User: The target is an HTH araC/xylS-type domain-containing protein from Solirubrobacterales, and the binder is a nanobody.

Target: MPAVRQATISQRTALYEDATEVVAREYASDLSLDEVARKIATSRRQLQRIYAEIGNTTFRDQLTQVRMERAAELLNQNGVTVREVANRVGYRQAAQFAKAFRVHHGMSPSEFRRR

Starting design: QVQLQESGGGLVQAGGSLTLSCAVSGLIFSVYSFGWFRQAPGKEREFVAAITKFTGFTYYTDSVKGRFTISRDNAKNTVFLQMNSLKPEDTAVYYCAATKVGRSVSISPPSAYDYWGQGTQVTVSS

The predicted pose of the binder on its target:
Amino acid sequence: MPAVRQATISQRTALYEDATEVVAREYASDLSLDEVARKIATSRRQLQRIYAEIGNTTFRDQLTQVRMERAAELLNQNGVTVREVANRVGYRQAAQFAKAFRVHHGMSPSEFRRR
Amino acid sequence: QVQLQESGGGLVQAGGSLTLSCAVSGLIFSVYSFGWFRQAPGKEREFVAAITKFTGFTYYTDSVKGRFTISRDNAKNTVFLQMNSLKPEDTAVYYCAATKVGRSVSISPPSAYDYWGQGTQVTVSS
Repeated sequence: MPAVRQATISQRTALYEDATEVVAREYASDLSLDEVARKIATSRRQLQRIYAEIGNTTFRDQLTQVRMERAAELLNQNGVTVREVANRVGYRQAAQFAKAFRVHHGMSPSEFRRR
Repeated sequence: QVQLQESGGGLVQAGGSLTLSCAVSGLIFSVYSFGWFRQAPGKEREFVAAITKFTGFTYYTDSVKGRFTISRDNAKNTVFLQMNSLKPEDTAVYYCAATKVGRSVSISPPSAYDYWGQGTQVTVSS
């Protein structure tokens, strides 16, 4: 039992890292928790526990934060509109993108670009 | 036992370069963001750079942008700060720190960081 608990912590950490990589690759799609769980060969319930216990976060929160970090990278590049950045990181509506961006970065996408 | 151990500090002439390293143990490296802070004599500890746990996105204080680069090596549990084009104003004790915070609005205050190294001295002579 103690050896199983230690291996379980290592296994959950590895699964968290695998989930994180799926999100990092697929953040722009309509990615769901069920889809990530399937891709890393675990259940939805187990993946929720892994996010909470290992990551101290949720799948939804991680997806949003990855999208906001990628958006900031795109905004630093020339020739991409705010609307196009929103679309490239998985937002259909620029208003929803701008709201999430302000929560994450403390300023609007246009303000961030002018910095 | 969580430990952050900085190394790589020293004396360098203005215009020179240094690489700082921060060896991290006792925590799950992949679930932390890391920051570098610095403190000059008589001044408060100030934010220099951070690297996030999510994508490795980086943030810099304005005075070091284009000169400093923060990076992380998850395989070696090590954080780096590459410092180029050093100026006398960069002279300070540099601290590595760890946090579970990932958002940019929340990553620059020292109060956001749970674990701190003991610091390494960087001295830039003119």

How does this design sit on the target?

Model: All three binding loops meet a mostly helical surface. In CDR1, Ser30 hydrogen-bonds to target Glu17, and Val31 rests against target Tyr16 and Ile54. In CDR2, Thr52 and Thr55 hydrogen-bond to target Glu69, while Phe54 and Phe57 lie along the same helix. CDR3 reaches target His104 and His105.

Numbering is sequential along each chain. All structures and binding effects here come from computer modelling, not measurement.

User: What does p.Ser30Pro do to the nanobody?

Model: Predicted affinity decreases. Proline still touches target Glu17, but it has no hydroxyl to keep serine's hydrogen bond. Binder Thr55 also loses its backbone bond to target Glu69, and new contacts elsewhere apparently do not compensate. The start remains the working design.

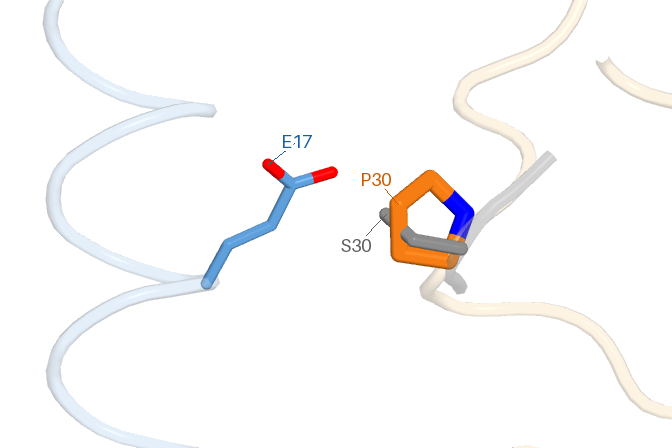
The p.Ser30Pro swap, with the old side chain in gray, the new one in orange and target Glu17 in blue. Each close-up shows one of several predicted models, with close polar atoms joined by dashes; some don't hold up in repeat predictions, and the text doesn't count them.

User: What about p.Phe57Leu with p.Lys100Leu?

Model: The modelled interaction gets much weaker, so neither is kept. Phe57 covers target Glu69, Ala72 and Glu73, while Lys100 in CDR3 only grazes target Asn56. The variant cannot be placed reliably. Losing the ring is a plausible cause, but this design does not separate the swaps.

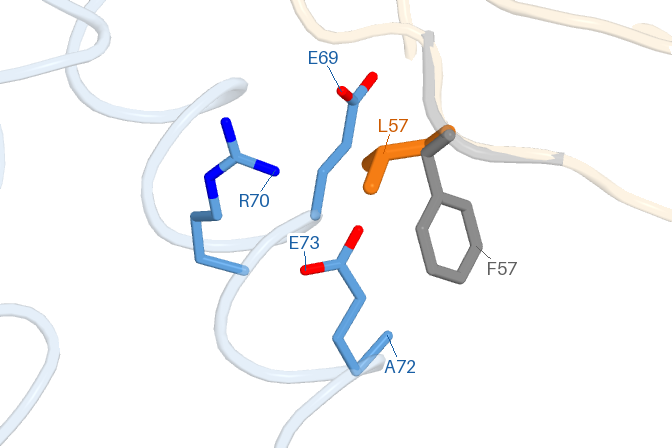
The p.Phe57Leu swap, overlaid on the earlier pose, with target Glu69, Arg70, Ala72 and Glu73.

User: How does p.Val31Asn fare?

Model: It underperforms in silico and is dropped. Asparagine keeps valine's contact with target Tyr16, touches Gly55, and trades packing against Ile54 for a hydrogen bond to its backbone. Next door, binder Ser30 loses its hold on target Glu17. A polar amide may be a poor match for this largely nonpolar spot.

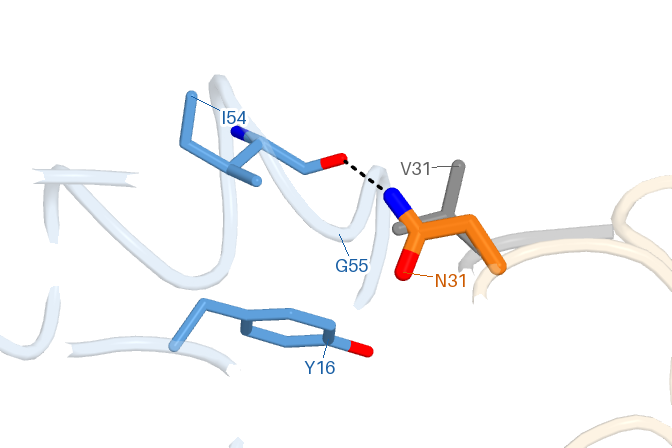
The p.Val31Asn swap beside target Tyr16, Ile54 and Gly55.

User: And p.Lys100Gln?

Model: Predicted affinity increases. Where lysine hardly reaches target Asn56, glutamine settles against it and forms a hydrogen bond. Amides can both donate and accept such bonds, which probably suits this target loop. This becomes the working design.

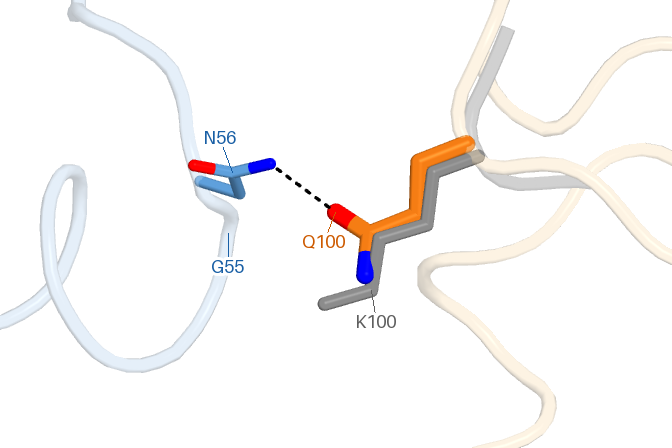
The p.Lys100Gln swap beside target Gly55 and Asn56.

User: What happens with p.Ile28Thr?

Model: It is predicted to impair binding. In the working design, this CDR1 isoleucine leans on target Ile54. The smaller, more polar threonine merely brushes target Thr13, suggesting that the lost hydrophobic contact matters. Ile28 stays.

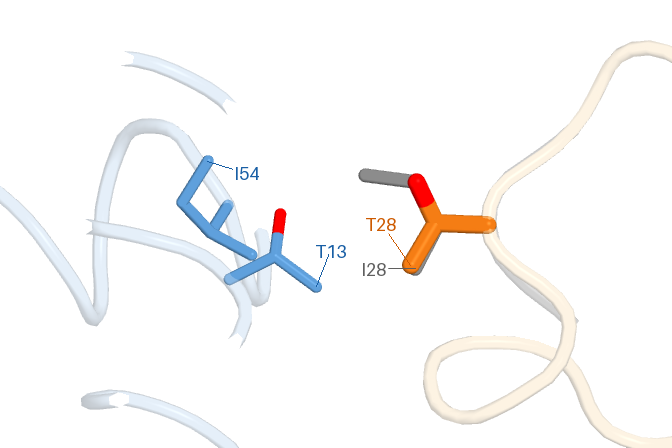
The p.Ile28Thr swap with target Thr13 and Ile54.

User: How about p.Lys53Arg with p.Arg103Leu?

Model: The pair outperforms the working design in silico. In CDR2, Arg53 hydrogen-bonds to the backbone of target Gly55, which lysine only skims. In CDR3, Leu103 stays against target His104 but gives up arginine's salt bridge to Asp61 and contact with Gln65. Binder Ser104 gains packing against target His104 and His105, though some contacts elsewhere disappear.

The salt bridge thus looks dispensable, but neither swap can be credited alone. Both are carried forward.

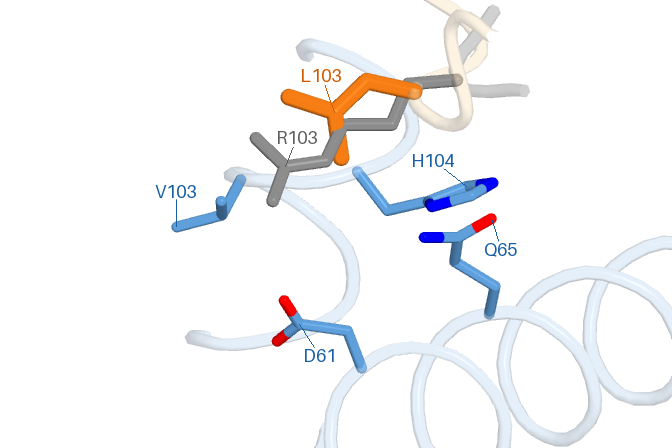
The p.Arg103Leu swap with target Asp61, Gln65, Val103 and His104.

User: What does p.Val31Ala do?

Model: The modelled interaction gets stronger. Alanine touches target Tyr16 and Ile54 just as valine does. Binder Ile28 regains contact with target Ile54, and binder Gln100 moves its hydrogen bond from target Asn56 to the Ile54 backbone. The smaller side chain may let its neighbours settle more comfortably. Ala31 joins the working design.

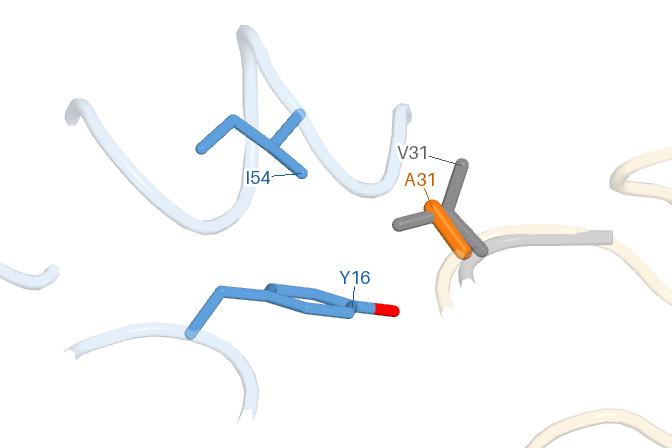
The p.Val31Ala swap beside target Tyr16 and Ile54.

User: And p.Ala31Leu at the same position?

Model: Predicted affinity decreases, so alanine stays. Leucine still meets target Tyr16 and Ile54, but binder Ile28 shifts from target Ile54 to Thr13, and binder Ser30 loses packing against target Glu17. A new salt bridge from framework Asp62 to target Arg115 does not make up the difference. Bulk at position 31 appears to disturb the surrounding loop.

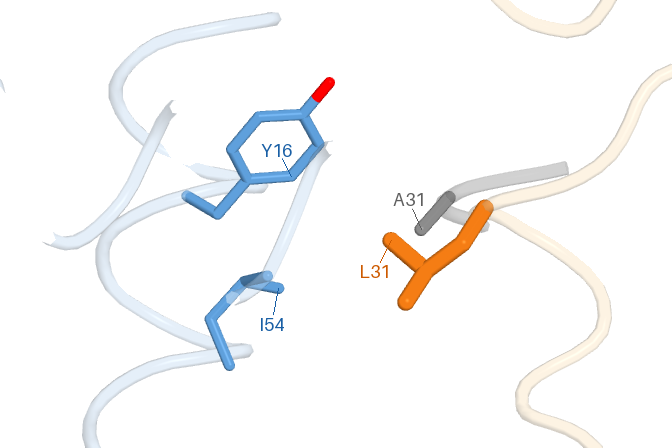
The p.Ala31Leu swap beside target Tyr16 and Ile54.

User: What about p.Thr52Ile with p.Leu103Ile?

Model: Together they are predicted to impair binding severely, and both are discarded. Isoleucine cannot supply the side-chain hydrogen bond that Thr52 makes to target Glu69. At binder position 103, it branches closer to the backbone than leucine and might fit target His104 differently. No dependable pose emerges, so either or both could be responsible.

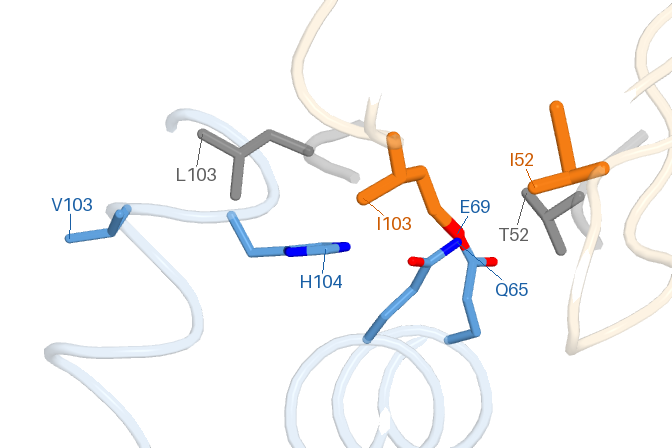
The p.Leu103Ile and p.Thr52Ile swaps with target Gln65, Glu69, Val103 and His104.

User: How does a design with p.Phe54Leu and p.Phe57Ile fare?

Model: It underperforms by a wide margin in silico. In the working design, Phe54 lies across target Gln62, Gln65 and Val66, and Phe57 across target Glu69, Ala72 and Glu73. The replacements are hydrophobic too, yet the model finds no convincing placement. This suggests that at least one site needs a ring's size or flat shape. Both phenylalanines stay.

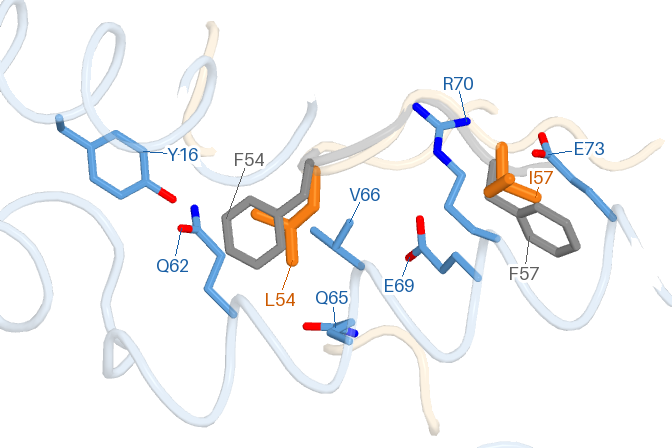
The p.Phe54Leu and p.Phe57Ile swaps with target residues including Gln62, Gln65, Val66, Glu69 and Glu73.

User: What happens with p.Gln100Glu?

Model: The modelled interaction gets weaker. Glutamate touches and hydrogen-bonds to target Asn56, but the bond to the Ile54 backbone is gone. Binder Ala31 also loses contact with target Tyr16 and Ile54. Unlike glutamine, charged glutamate cannot donate a hydrogen bond to a backbone carbonyl, which may explain the difference. Gln100 is retained.

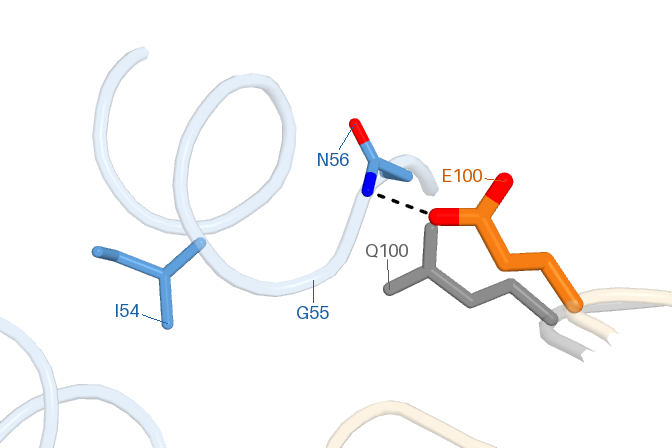
The p.Gln100Glu swap with target Ile54, Gly55 and Asn56.

User: And p.Arg53Gln with p.Val105Leu?

Model: Predicted affinity goes down. Gln53 bonds to target Tyr16 in place of arginine's bond to the Gly55 backbone. In CDR3, Leu105 extends beyond target His105 to Met107 and Phe112. However, binder residues 104 and 105 lose their backbone-to-backbone bonds with target His104, and binder Leu103 comes away from it. The extra packing may not repay these losses, though the swaps' separate effects are unknown. Neither is kept.

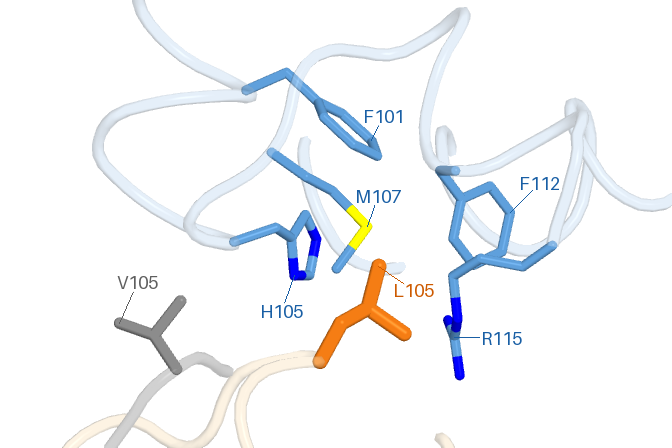
The p.Val105Leu swap, with the old binder overlaid on the new pose, near target residues including His105, Met107 and Phe112.

User: What does p.Phe57Asp do?

Model: Predicted affinity decreases sharply. Aspartate forms a salt bridge with target Arg70 but loses the ring's packing against Ala72 and Glu73. It also brings a negative charge close to target Glu69 and Glu73. Repulsion and reduced surface coverage probably both contribute, and Phe57 stays.

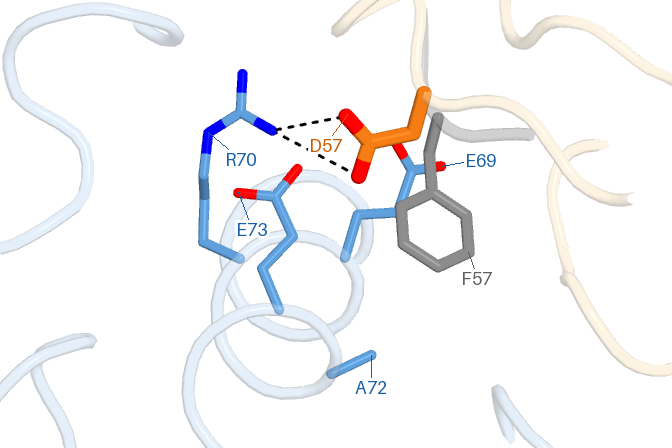
The p.Phe57Asp swap with target Glu69, Arg70, Ala72 and Glu73.

User: How about p.Ile28Thr with p.Phe54Gln?

Model: The modelled interaction gets far weaker, and the working design is unchanged. The swaps replace the nonpolar groups facing target Ile54 and target Gln62, Gln65 and Val66, respectively. The resulting pose is too uncertain to interpret. Thr28 alone has a milder cost in an earlier design, so losing Phe54 probably adds to it.

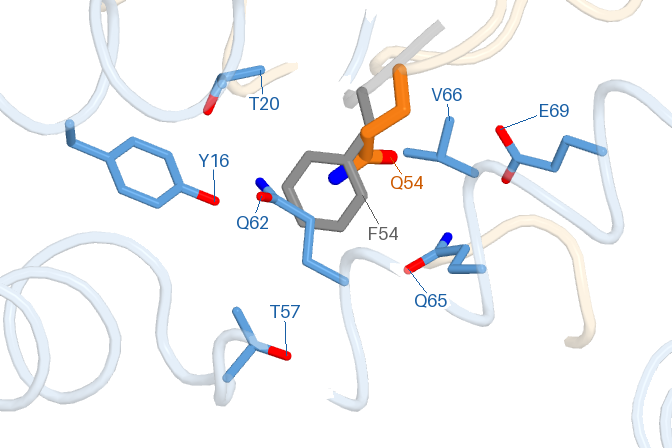
The p.Phe54Gln swap with target residues including Tyr16, Gln62, Gln65 and Val66.

User: And p.Phe54Ser by itself?

Model: It is predicted to impair binding greatly and is set aside. Serine is too small to cover target Gln62, Gln65 and Val66 as the ring does. Without a reliable pose its contacts are unknown, but this single swap points directly to the importance of Phe54.

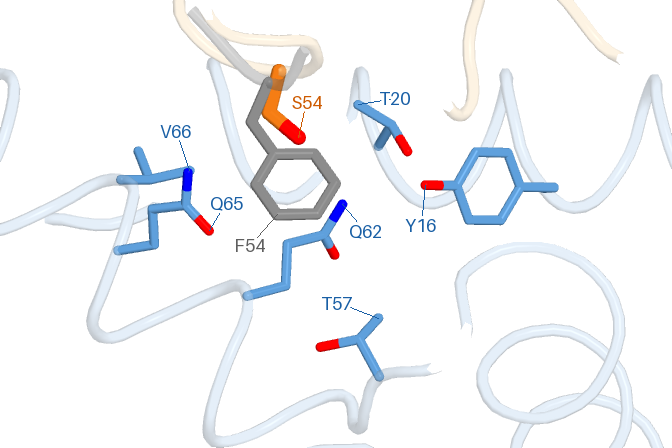
The p.Phe54Ser swap, overlaid on the earlier pose, with target residues including Gln62, Gln65 and Val66.

User: What happens with p.Ile28Tyr?

Model: Predicted affinity is essentially unchanged. Tyrosine keeps the contact with target Ile54, spreads onto Thr13, Tyr16 and Glu17, and hydrogen-bonds to Glu17. Meanwhile, binder Ser30 loses its bond and packing with that glutamate, so gains and losses may cancel. The working design keeps Ile28.

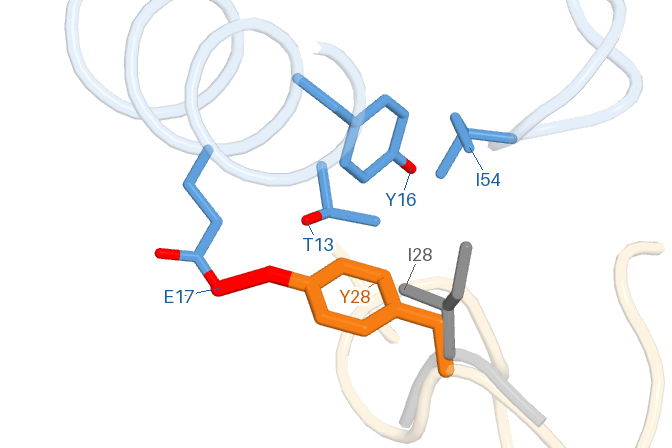
The p.Ile28Tyr swap with target Thr13, Tyr16, Glu17 and Ile54.

User: Which design is best overall?

Model: The one carrying p.Val31Ala, p.Lys53Arg, p.Lys100Gln and p.Arg103Leu. It far outperforms the start in silico, and its interface is confidently predicted.

Final design: QVQLQESGGGLVQAGGSLTLSCAVSGLIFSAYSFGWFRQAPGKEREFVAAITRFTGFTYYTDSVKGRFTISRDNAKNTVFLQMNSLKPEDTAVYYCAATQVGLSVSISPPSAYDYWGQGTQVTVSS

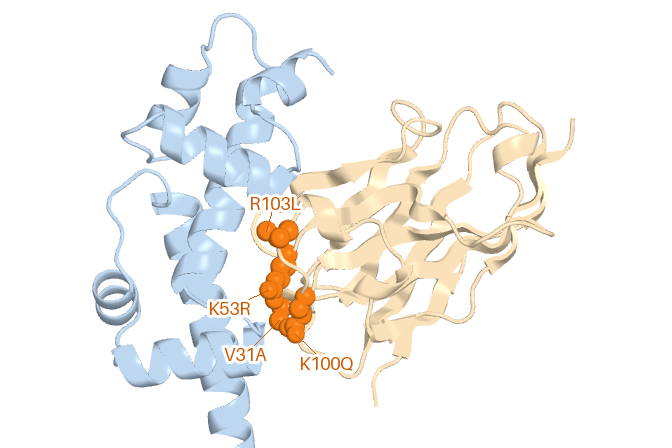
The whole final complex, with the target in pale blue, the binder in pale orange and side chains that differ from the start as orange spheres.

User: What does this target want from a binder?

Model: The predictions favor a CDR2 that lays aromatic rings, Phe54 and Phe57, along the target helix from Gln62 to Glu73, with Thr52 and Thr55 offering hydroxyls to target Glu69.

In CDR1, they favor a small nonpolar residue at 31 against target Tyr16 and Ile54, a sizeable hydrophobic or aromatic one at 28, and a hydrogen bond to target Glu17, here from Ser30. Around target Ile54 to Asn56, they prefer a neutral amide at binder position 100. Binder Arg53 and Leu103 are favored as a pair, and the best design pairs its CDR3 backbone with that of target His104.

They argue against removing either ring, placing an acid at binder position 57 or 100, or using proline at 30, threonine at 28, or a bulky or polar residue at 31. New contacts seem to offer little when they displace those that neighbouring residues already make.